Engineer: The target is a calcineurin-like phosphoesterase domain-containing protein from unclassified Candidatus Omnitrophota.

Target sequence: MRYLIFSDIHSNWEAFEVFLDCLRKEKPDKIIFLGDAVGYGADPEKVVNALLELKPFLCAGNHDWAVAGKLSLEYFNPFARDAIEWTRKNISPAAFEFLYSLPLKYEEESFICVHASIFEPYSFHYITNREEAAFNFQFLEKKLCFIGHTHQPEVYVQGENKIFFLKEEEIDIDLRYRYIINVGSIGQPRDRDPRICFCIYDEEKRKISYKRLGYNIIKAQNKILKNKLPPFLAYRLGMGI

Starting minibinder: MDPILERIKYLIEEIIDNNDLEALFELSKIVDDNIISEEIMKEIDAALKKLFEDQRKKGDPKFDFLKK

In silico complex, binder last:
């Protein structure tokens, strides 16, 4: 089984368009979206409509639920909050209903998918270091967990006596260990590489591969500025922060 | 003073005074991890505008979106 797993589109149509072109070439057996279809970017309706057509297996991100009124805006910085409020005014009722209906997690036989954290998925806590990963491993009942949320393609491995951190383009899975795999971001990478990021899990080969592709960043930035969204949200795209 | 607010103010000064990209990288992480005021948000946007205009004048094509 070849899984294509992606996250954090954040209303970036130019990035998602490139992803969709790549998806047609990769021909995976299953497609899994880890949430945050919206927030930050200028094309929430286009992104949601494309997800409705694609019909991936999916779970909710914090921006999706915030736009749908299921999460308080007090937990968001003002850049994010402004984008969420703008998004609420710029989506159709059908897009709102899609976001409102998103479930907290998706499960396969051999792995779990959540947007942010295994512990209390509805809290959307970050996993950004070995200590947070170690805590979350206590609640993992499968060998693998795929996450997004931090927009950083990072891997934590629970070995015999400690947690390892990996940041490699390809990772061989050893089923003696357990893994928390962050798939990175389609629409707002934060690892100083502005290219879209997603991963492919080949279950038969026991291999995780990250993919990075360029997109029309300038066009995405211009849409953010033209819609009077906070300029930081445009500036950051070019640097992958 | 809140240590996070103190750090933000320092990083803003480094961006404005020295076009410090590492200060920008750290600031962006702090913004994502914390809840800042609307006033601080505006200071950040102003600092980024200055930094990016300075970089565009140096001819780096990744800043071409600032051309009108």
């Amino acid at each position: 089984m070849r899984y294509l797993i992606f996250s954090d589109i954040h209303s970036n149509w130019e990035a998602f368009e490139v992803f969709l072109d790549c998806l047609r070439k990769e021909k995976p057996d299953k497609i899994i979206f880890l949430g945050d279809a919206v927030g930050y970017g200028a094309d929430p309706e286009k992104v949601v409509n494309a997800l409705l057509e694609l019909k991936p297996f999916l779970c909710a991100g914090n921006h999706d639920w915030a736009v749908a009124g299921k999460l308080s805006l007090e937990y968001f910085n003002p850049f994010a909050r402004d984008a969420i409020e703008w998004t609420r005014k710029n989506i159709s009722p059908a897009a709102f209903e899609f976001l409102y209906s998103l479930p907290l997690k998706y499960e396969e036989e051999s792995f779990i998918c959540v947007h942010a954290s295994i512990f209390e998925p509805y809290s959307f806590h970050y996993i950004t270091n070995r200590e947070e990963a170690a805590f979350n491993f206590q609640f993992l009942e499968k060998k693998l967990c795929f996450i997004g949320h931090t927009h950083q393609p990072e891997v934590y491995v629970q070995g015999e006596n400690k947690i390892f951190f990996l940041k490699e383009e390809e990772i061989d899975i050893d089923l003696r260990y357990r893994y928390i795999i962050n798939v990175g971001s389609i629409g707002q990478p934060r690892d100083r590489d502005p290219r879209i990021c997603f991963c492919i899990y080949d279950e038969e080969k026991r291999k995780i591969s990250y993919k990075r592709l360029g997109y029309n960043i300038i066009k995405a930035q211009n849409k953010i500025l033209k819609n009077k969204l906070p300029p930081f949200l445009a500036y950051r795209l070019g640097m992958g922060i | 003073m809140d240590p996070i607010l103190e750090r933000i103010k320092y990083l803003i000064e480094e961006i404005i005074d020295n076009n410090d990209l590492e200060a920008l990288f750290e600031l962006s992480k702090i913004v994502d991890d914390n809840i800042i005021s609307e006033e601080i948000m505006k200071e950040i946007d102003a600092a980024l505008k200055k930094l990016f205009e300075d970089q565009r004048k140096k001819g780096d094509p990744k800043f071409d979106f600032l051309k009108k």

What is the site like?

Analyst: It has a hydrophobic stretch, including Pro78, Phe79, Phe232, Tyr235, Met239 and Ile241, bordered by arginines and Asp82. Residues numbered above 68 are the target's; all mutations are in the binder. Every structure and outcome here is a model's prediction, plausible but untested.

Engineer: Take serine in place of Asp33, phenylalanine in place of Met41, leucine in place of Asp45 and asparagine in place of Phe52.

Analyst: Asp33 grazes Tyr126, Met41 meets Pro78, Phe79 and Pro230, Asp45 hydrogen-bonds to Phe232's backbone, and Phe52 covers Tyr235 and Met239. The variant is predicted to be severely damaging. No reliable pose emerges, so the cause is unclear.

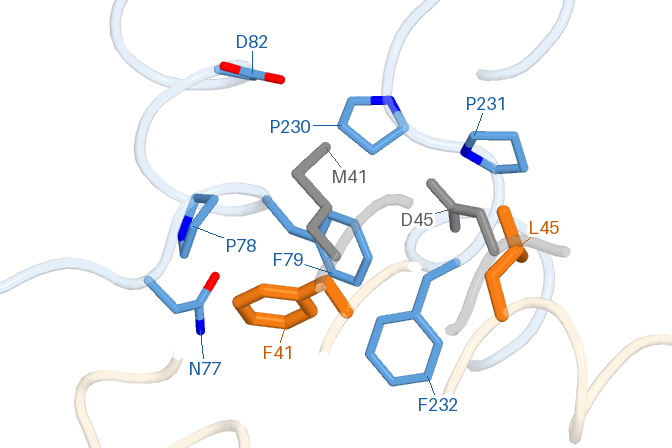
Phenylalanine in place of Met41 and leucine in place of Asp45 near Phe79 and Phe232, with old side chains gray, new ones orange and target residues blue. The close-ups each come from a single predicted structure, whose polar contacts are dashed; the text follows the consensus of the predictions, so the two can differ.

Engineer: What about isoleucine in place of Leu21, tyrosine in place of Asp32, methionine in place of Ile44 and asparagine in place of Asp64?

Analyst: Asp32 forms salt bridges with Arg190 and Arg236, Ile44 touches Phe79, and the others skim Met239 and Ile218. This is far inferior by the score. Tyr32 still lies against Arg190, but loses the salt bridges and a backbone hydrogen bond to Tyr126, probably a costly exchange.

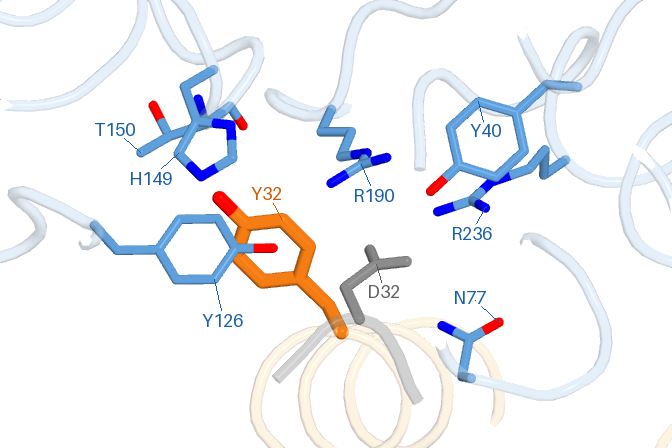
Tyrosine in place of Asp32, with Tyr126, Arg190 and Arg236.

Engineer: And isoleucine in place of Leu24, with threonine in place of Ile44?

Analyst: Leu24 rests on Met239 and Ile241, Ile44 on Phe79. The pair is predicted to be damaging. Ile24 misses Ile241, and Thr44 offers Phe79 less hydrophobic surface; either could matter.

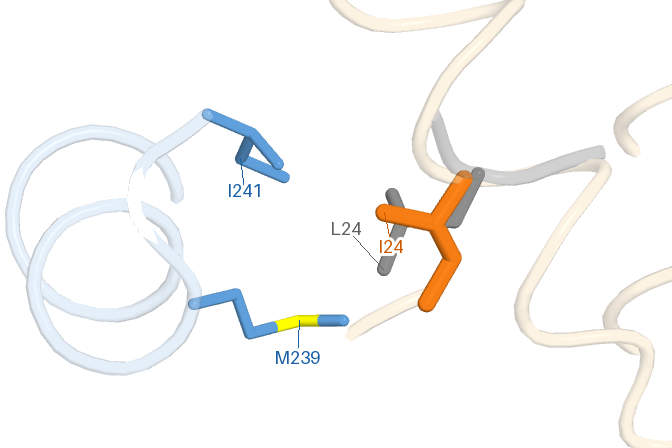
Isoleucine in place of Leu24, beside Met239 and Ile241.

Engineer: Glutamine in place of Phe25 and methionine in place of Glu38?

Analyst: Phe25 contacts Arg192 and Ile241; Glu38 pairs with Arg81 but sits near like-charged Asp82. By the score, the variant is much inferior. Gln25 adds a hydrogen bond to Arg192, but Met38 finds no steady partner. Contacts with Pro78, Pro230 and Phe232's backbone also go, suggesting the third helix loosens.

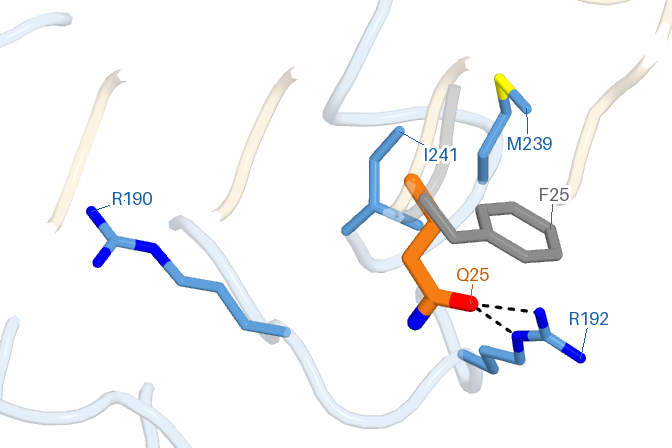
Glutamine in place of Phe25, near Arg192 and Ile241.

Engineer: Consider glutamate in place of Phe25, serine in place of Asp45, arginine in place of Phe52 and tyrosine in place of Phe65.

Analyst: The first three touch Arg192, Pro231 and Tyr235 respectively, among others, while Phe65 nestles against Ile218, Gln221, Leu225 and Tyr235. Heavy damage is predicted, with no trustworthy pose. Making several hydrophobic contacts polar may be responsible.

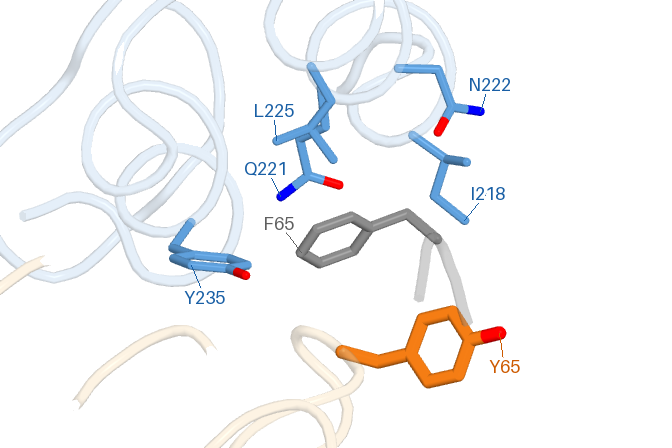
Tyrosine in place of Phe65, overlaid on the running best's pose near Leu225 and Tyr235.

Engineer: How about lysine in place of Leu24, alanine in place of Ile36, valine in place of Phe52 and methionine in place of Leu66?

Analyst: Leu24 and Phe52 share Met239, Ile36 meets Pro78, and Leu66 meets Tyr235. This is predicted to be very damaging, and the binder's placement is uncertain. Smaller side chains and a charge on hydrophobic surface are plausible causes.

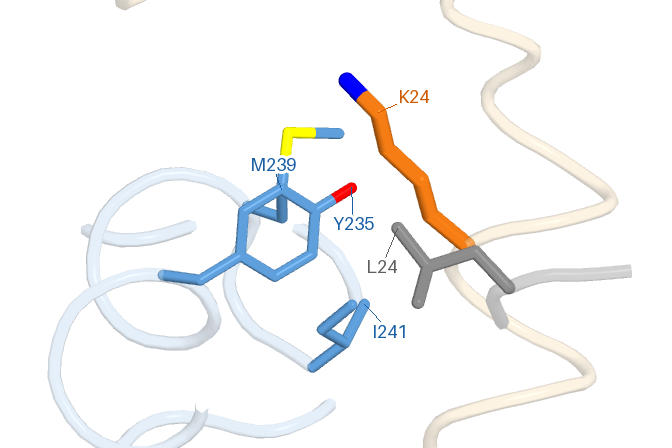
Lysine in place of Leu24, with Tyr235, Met239 and Ile241.

Engineer: Tyrosine in place of Leu24 and alanine in place of Val31?

Analyst: Leu24 covers Met239 and Ile241, and Val31 lies against Phe79 and Phe232. The result is markedly inferior by the score. Tyr24 keeps only Ile241. Ala31 retains the backbone hydrogen bond to Asn77 but reaches neither ring, perhaps leaving a gap.

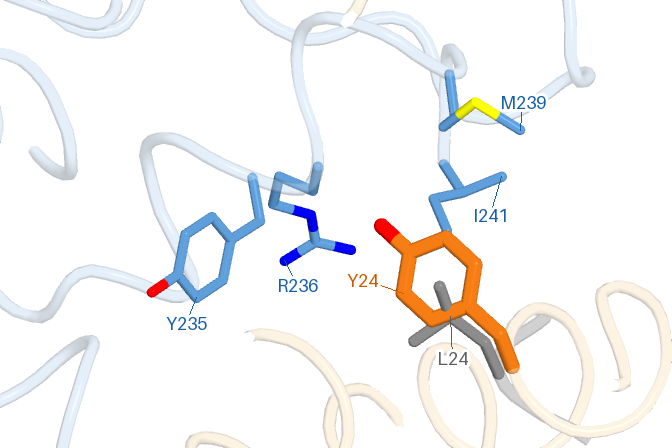
Tyrosine in place of Leu24, near Met239 and Ile241.

Engineer: Phenylalanine in place of Leu24 and tyrosine in place of Glu38?

Analyst: Leu24 again touches Met239 and Ile241, and Glu38 bridges to Arg81. This is predicted to be advantageous and becomes the running best. Phe24 spreads across Phe232, Tyr235, Arg236 and Ile241. Tyr38 rests on Pro78 and hydrogen-bonds to Asp82, plausibly turning a repulsion into an attraction.

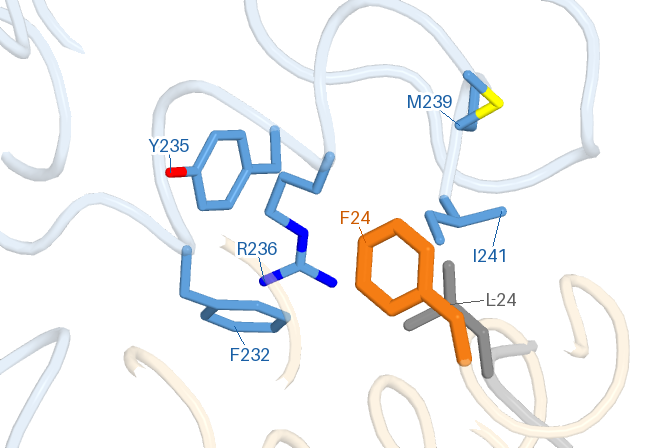
Phenylalanine in place of Leu24, among Phe232, Tyr235, Arg236 and Ile241.

Engineer: From there, methionine in place of Asp33 and valine in place of Ile35?

Analyst: Asp33 brushes Tyr126, and Ile35 touches Tyr75. Both together are predicted to be tolerated, leaving the running best unchanged. Met33 settles against Tyr126 and Val35 adds Phe76, but these contacts apparently contribute little.

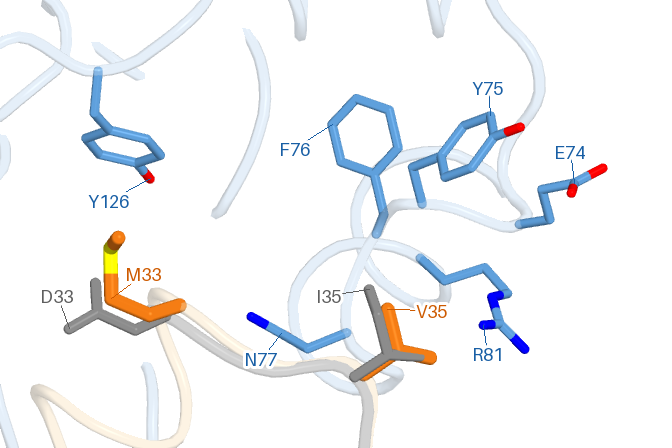
Methionine in place of Asp33 and valine in place of Ile35, near Tyr75, Phe76 and Tyr126.

Engineer: Take glutamine in place of Phe24, methionine in place of Tyr38, glutamine in place of Leu48 and tryptophan in place of Phe65.

Analyst: Tyr38 bonds to Asp82, and the others all contact Tyr235. The variant is far inferior by the score and lacks a dependable pose. Polar glutamines probably suit that aromatic patch poorly.

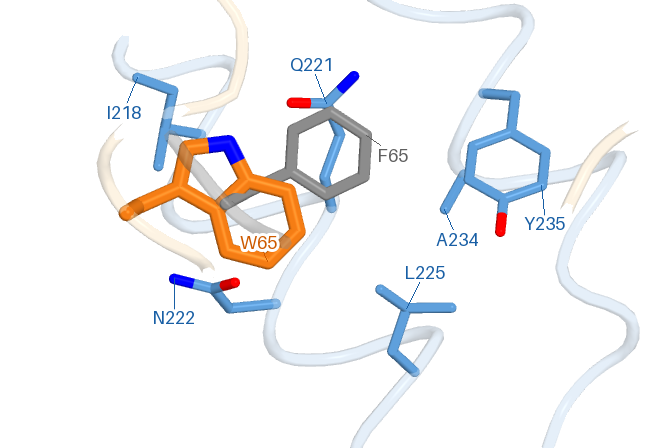
Tryptophan in place of Phe65, overlaid on the running best's pose near Leu225 and Tyr235.

Engineer: Histidine in place of Phe24, valine in place of Asp33, leucine in place of Met41 and valine in place of Leu66?

Analyst: Phe24 and Leu66 share Tyr235, Asp33 skims Tyr126, and Met41 spans Pro78, Phe79 and Pro230. The prediction is strongly damaging. Without a credible pose, no single mutation can be blamed.

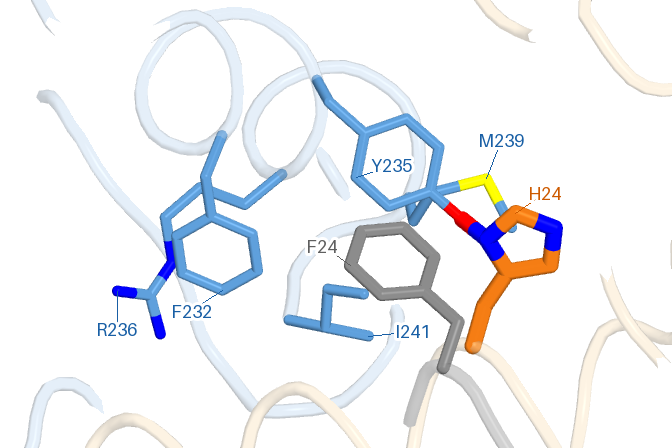
Histidine in place of Phe24, with Phe232, Tyr235 and Arg236.

Engineer: What about lysine in place of Ile16, leucine in place of Phe24, glutamate in place of Lys29 and lysine in place of Phe52?

Analyst: Ile16 and Lys29 make no lasting target contact, while Phe24 and Phe52 both meet Tyr235. This is inferior by the score. Leu24 touches only Met239, Lys52 only Tyr235, and Phe65 shifts away from Gln221 and Leu225. Thinner hydrophobic coverage may explain it.

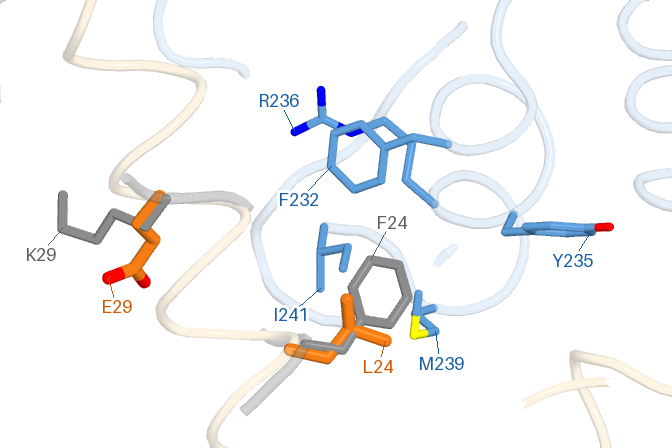
Leucine in place of Phe24 and glutamate in place of Lys29, with Tyr235, Met239 and Ile241.

Engineer: Leucine in place of Ile36 and histidine in place of Tyr38?

Analyst: Both old residues lean on Pro78, and Tyr38 bonds to Asp82. The pair is predicted to be highly damaging. Leu36 hardly reaches Pro78, and His38 keeps it but loses the hydrogen bond, so this edge probably needs a precise fit.

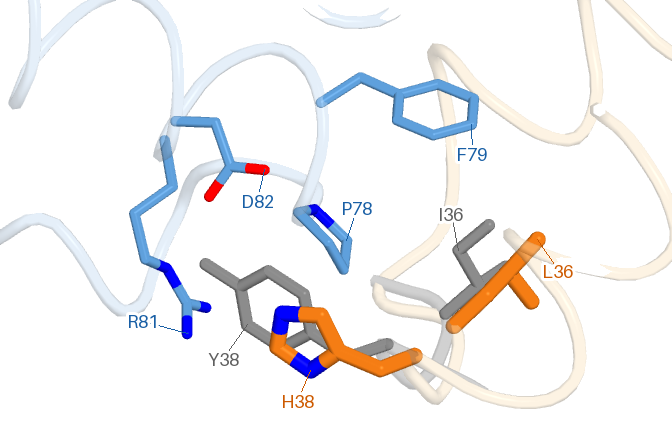
Leucine in place of Ile36 and histidine in place of Tyr38, near Pro78 and Asp82.

Engineer: Methionine in place of Ile36, tryptophan in place of Tyr38, phenylalanine in place of Leu48 and methionine in place of Lys62?

Analyst: Ile36 and Tyr38 share Pro78, Leu48 touches Phe232 and Tyr235, and Lys62 touches Met239. The score makes this much inferior. Trp38 gains Phe79 but drops the Asp82 bond, and Met36 only grazes Pro78. Phe48 keeps leucine's partners, though its bulk may be why Phe24 loses Tyr235 and Arg236.

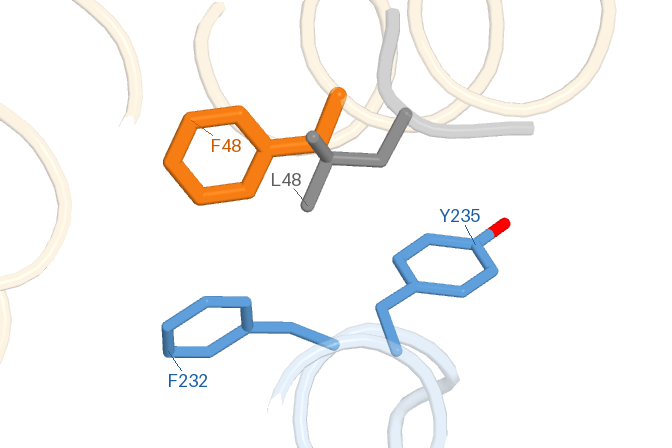
Phenylalanine in place of Leu48, beside Phe232 and Tyr235.

Engineer: Leucine in place of Phe24 and isoleucine in place of Leu48?

Analyst: Both old residues contact Phe232 and Tyr235. The variant is predicted to be tolerated, and the running best stays. Leu24 returns to Met239 and Ile241, and Ile48 keeps both rings. This hints that Tyr38 supplies much of the earlier gain, though no variant isolates it.

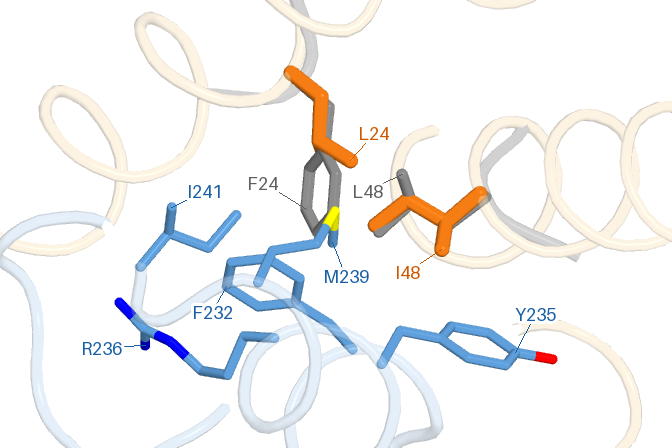
Leucine in place of Phe24 and isoleucine in place of Leu48, near Phe232, Tyr235 and Met239.

Engineer: Valine in place of Phe25, alanine in place of Ser28, glycine in place of Asp33 and glutamate in place of Asp45?

Analyst: Phe25 contacts Arg192, Met239 and Ile241, Ser28 meets Phe232 and Ile241, Asp33 brushes Tyr126, and Asp45 touches Pro231 and bonds to Phe232's backbone. This is superior by the score and becomes the running best. The longer Glu45 keeps those contacts and adds Phe79 and Pro230. Ala28 may suit serine's hydrophobic partners better, Val25 retains Arg192 and Ile241, and Gly33 has no steady contact. The credit cannot be divided.

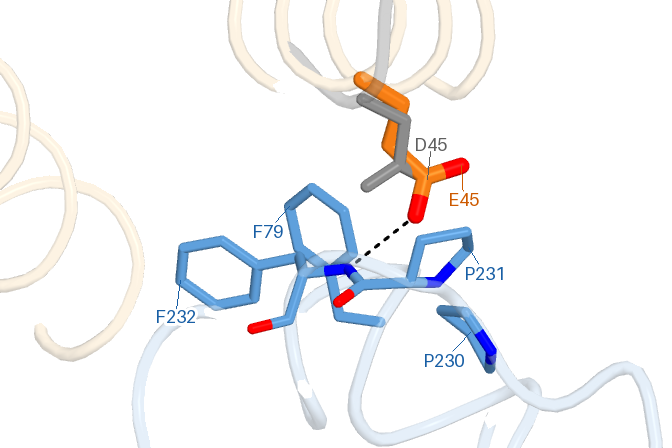
Glutamate in place of Asp45, with Phe79, Pro230, Pro231 and Phe232.

Engineer: Which design is best overall?

Analyst: That one, with a confidently predicted interface. It carries Phe24, Val25, Ala28, Gly33, Tyr38 and Glu45.

Final sequence: MDPILERIKYLIEEIIDNNDLEAFVELAKIVDGNIISYEIMKEIEAALKKLFEDQRKKGDPKFDFLKK

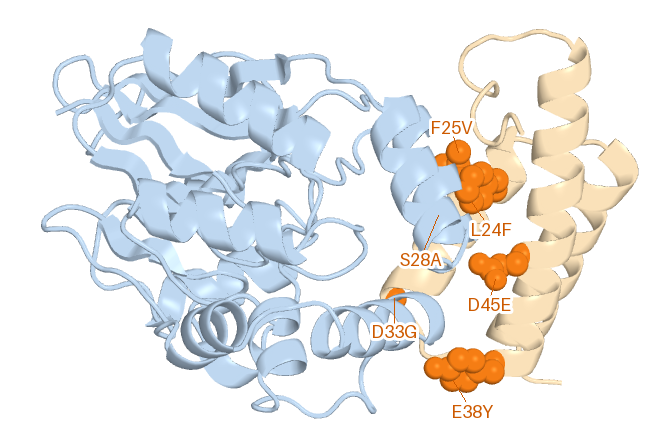
The final complex, target pale blue and binder pale orange, with side chains differing from the start as orange spheres.

Engineer: What does this target want from a binder?

Analyst: The predictions favor hydrophobic coverage: phenylalanine or leucine at 24, leucine or isoleucine at 48, and Phe52 and Phe65 around Tyr235, with Val31, Ile36, Met41 and Ile44 around Pro78 and Phe79. Valine and alanine suffice at 25 and 28, and position 33 looks permissive. Polar groups fit where they have partners: Glu22 with Arg192, Asp32 with Arg190 and Arg236, Tyr38 with Asp82, and Glu45 with Phe232's backbone. Though the evidence comes from combined mutations, the predictions argue against polar side chains at 24, 48 or 52, shrinking Val31, and giving up Asp32's salt bridges or Tyr38's hydrogen bond.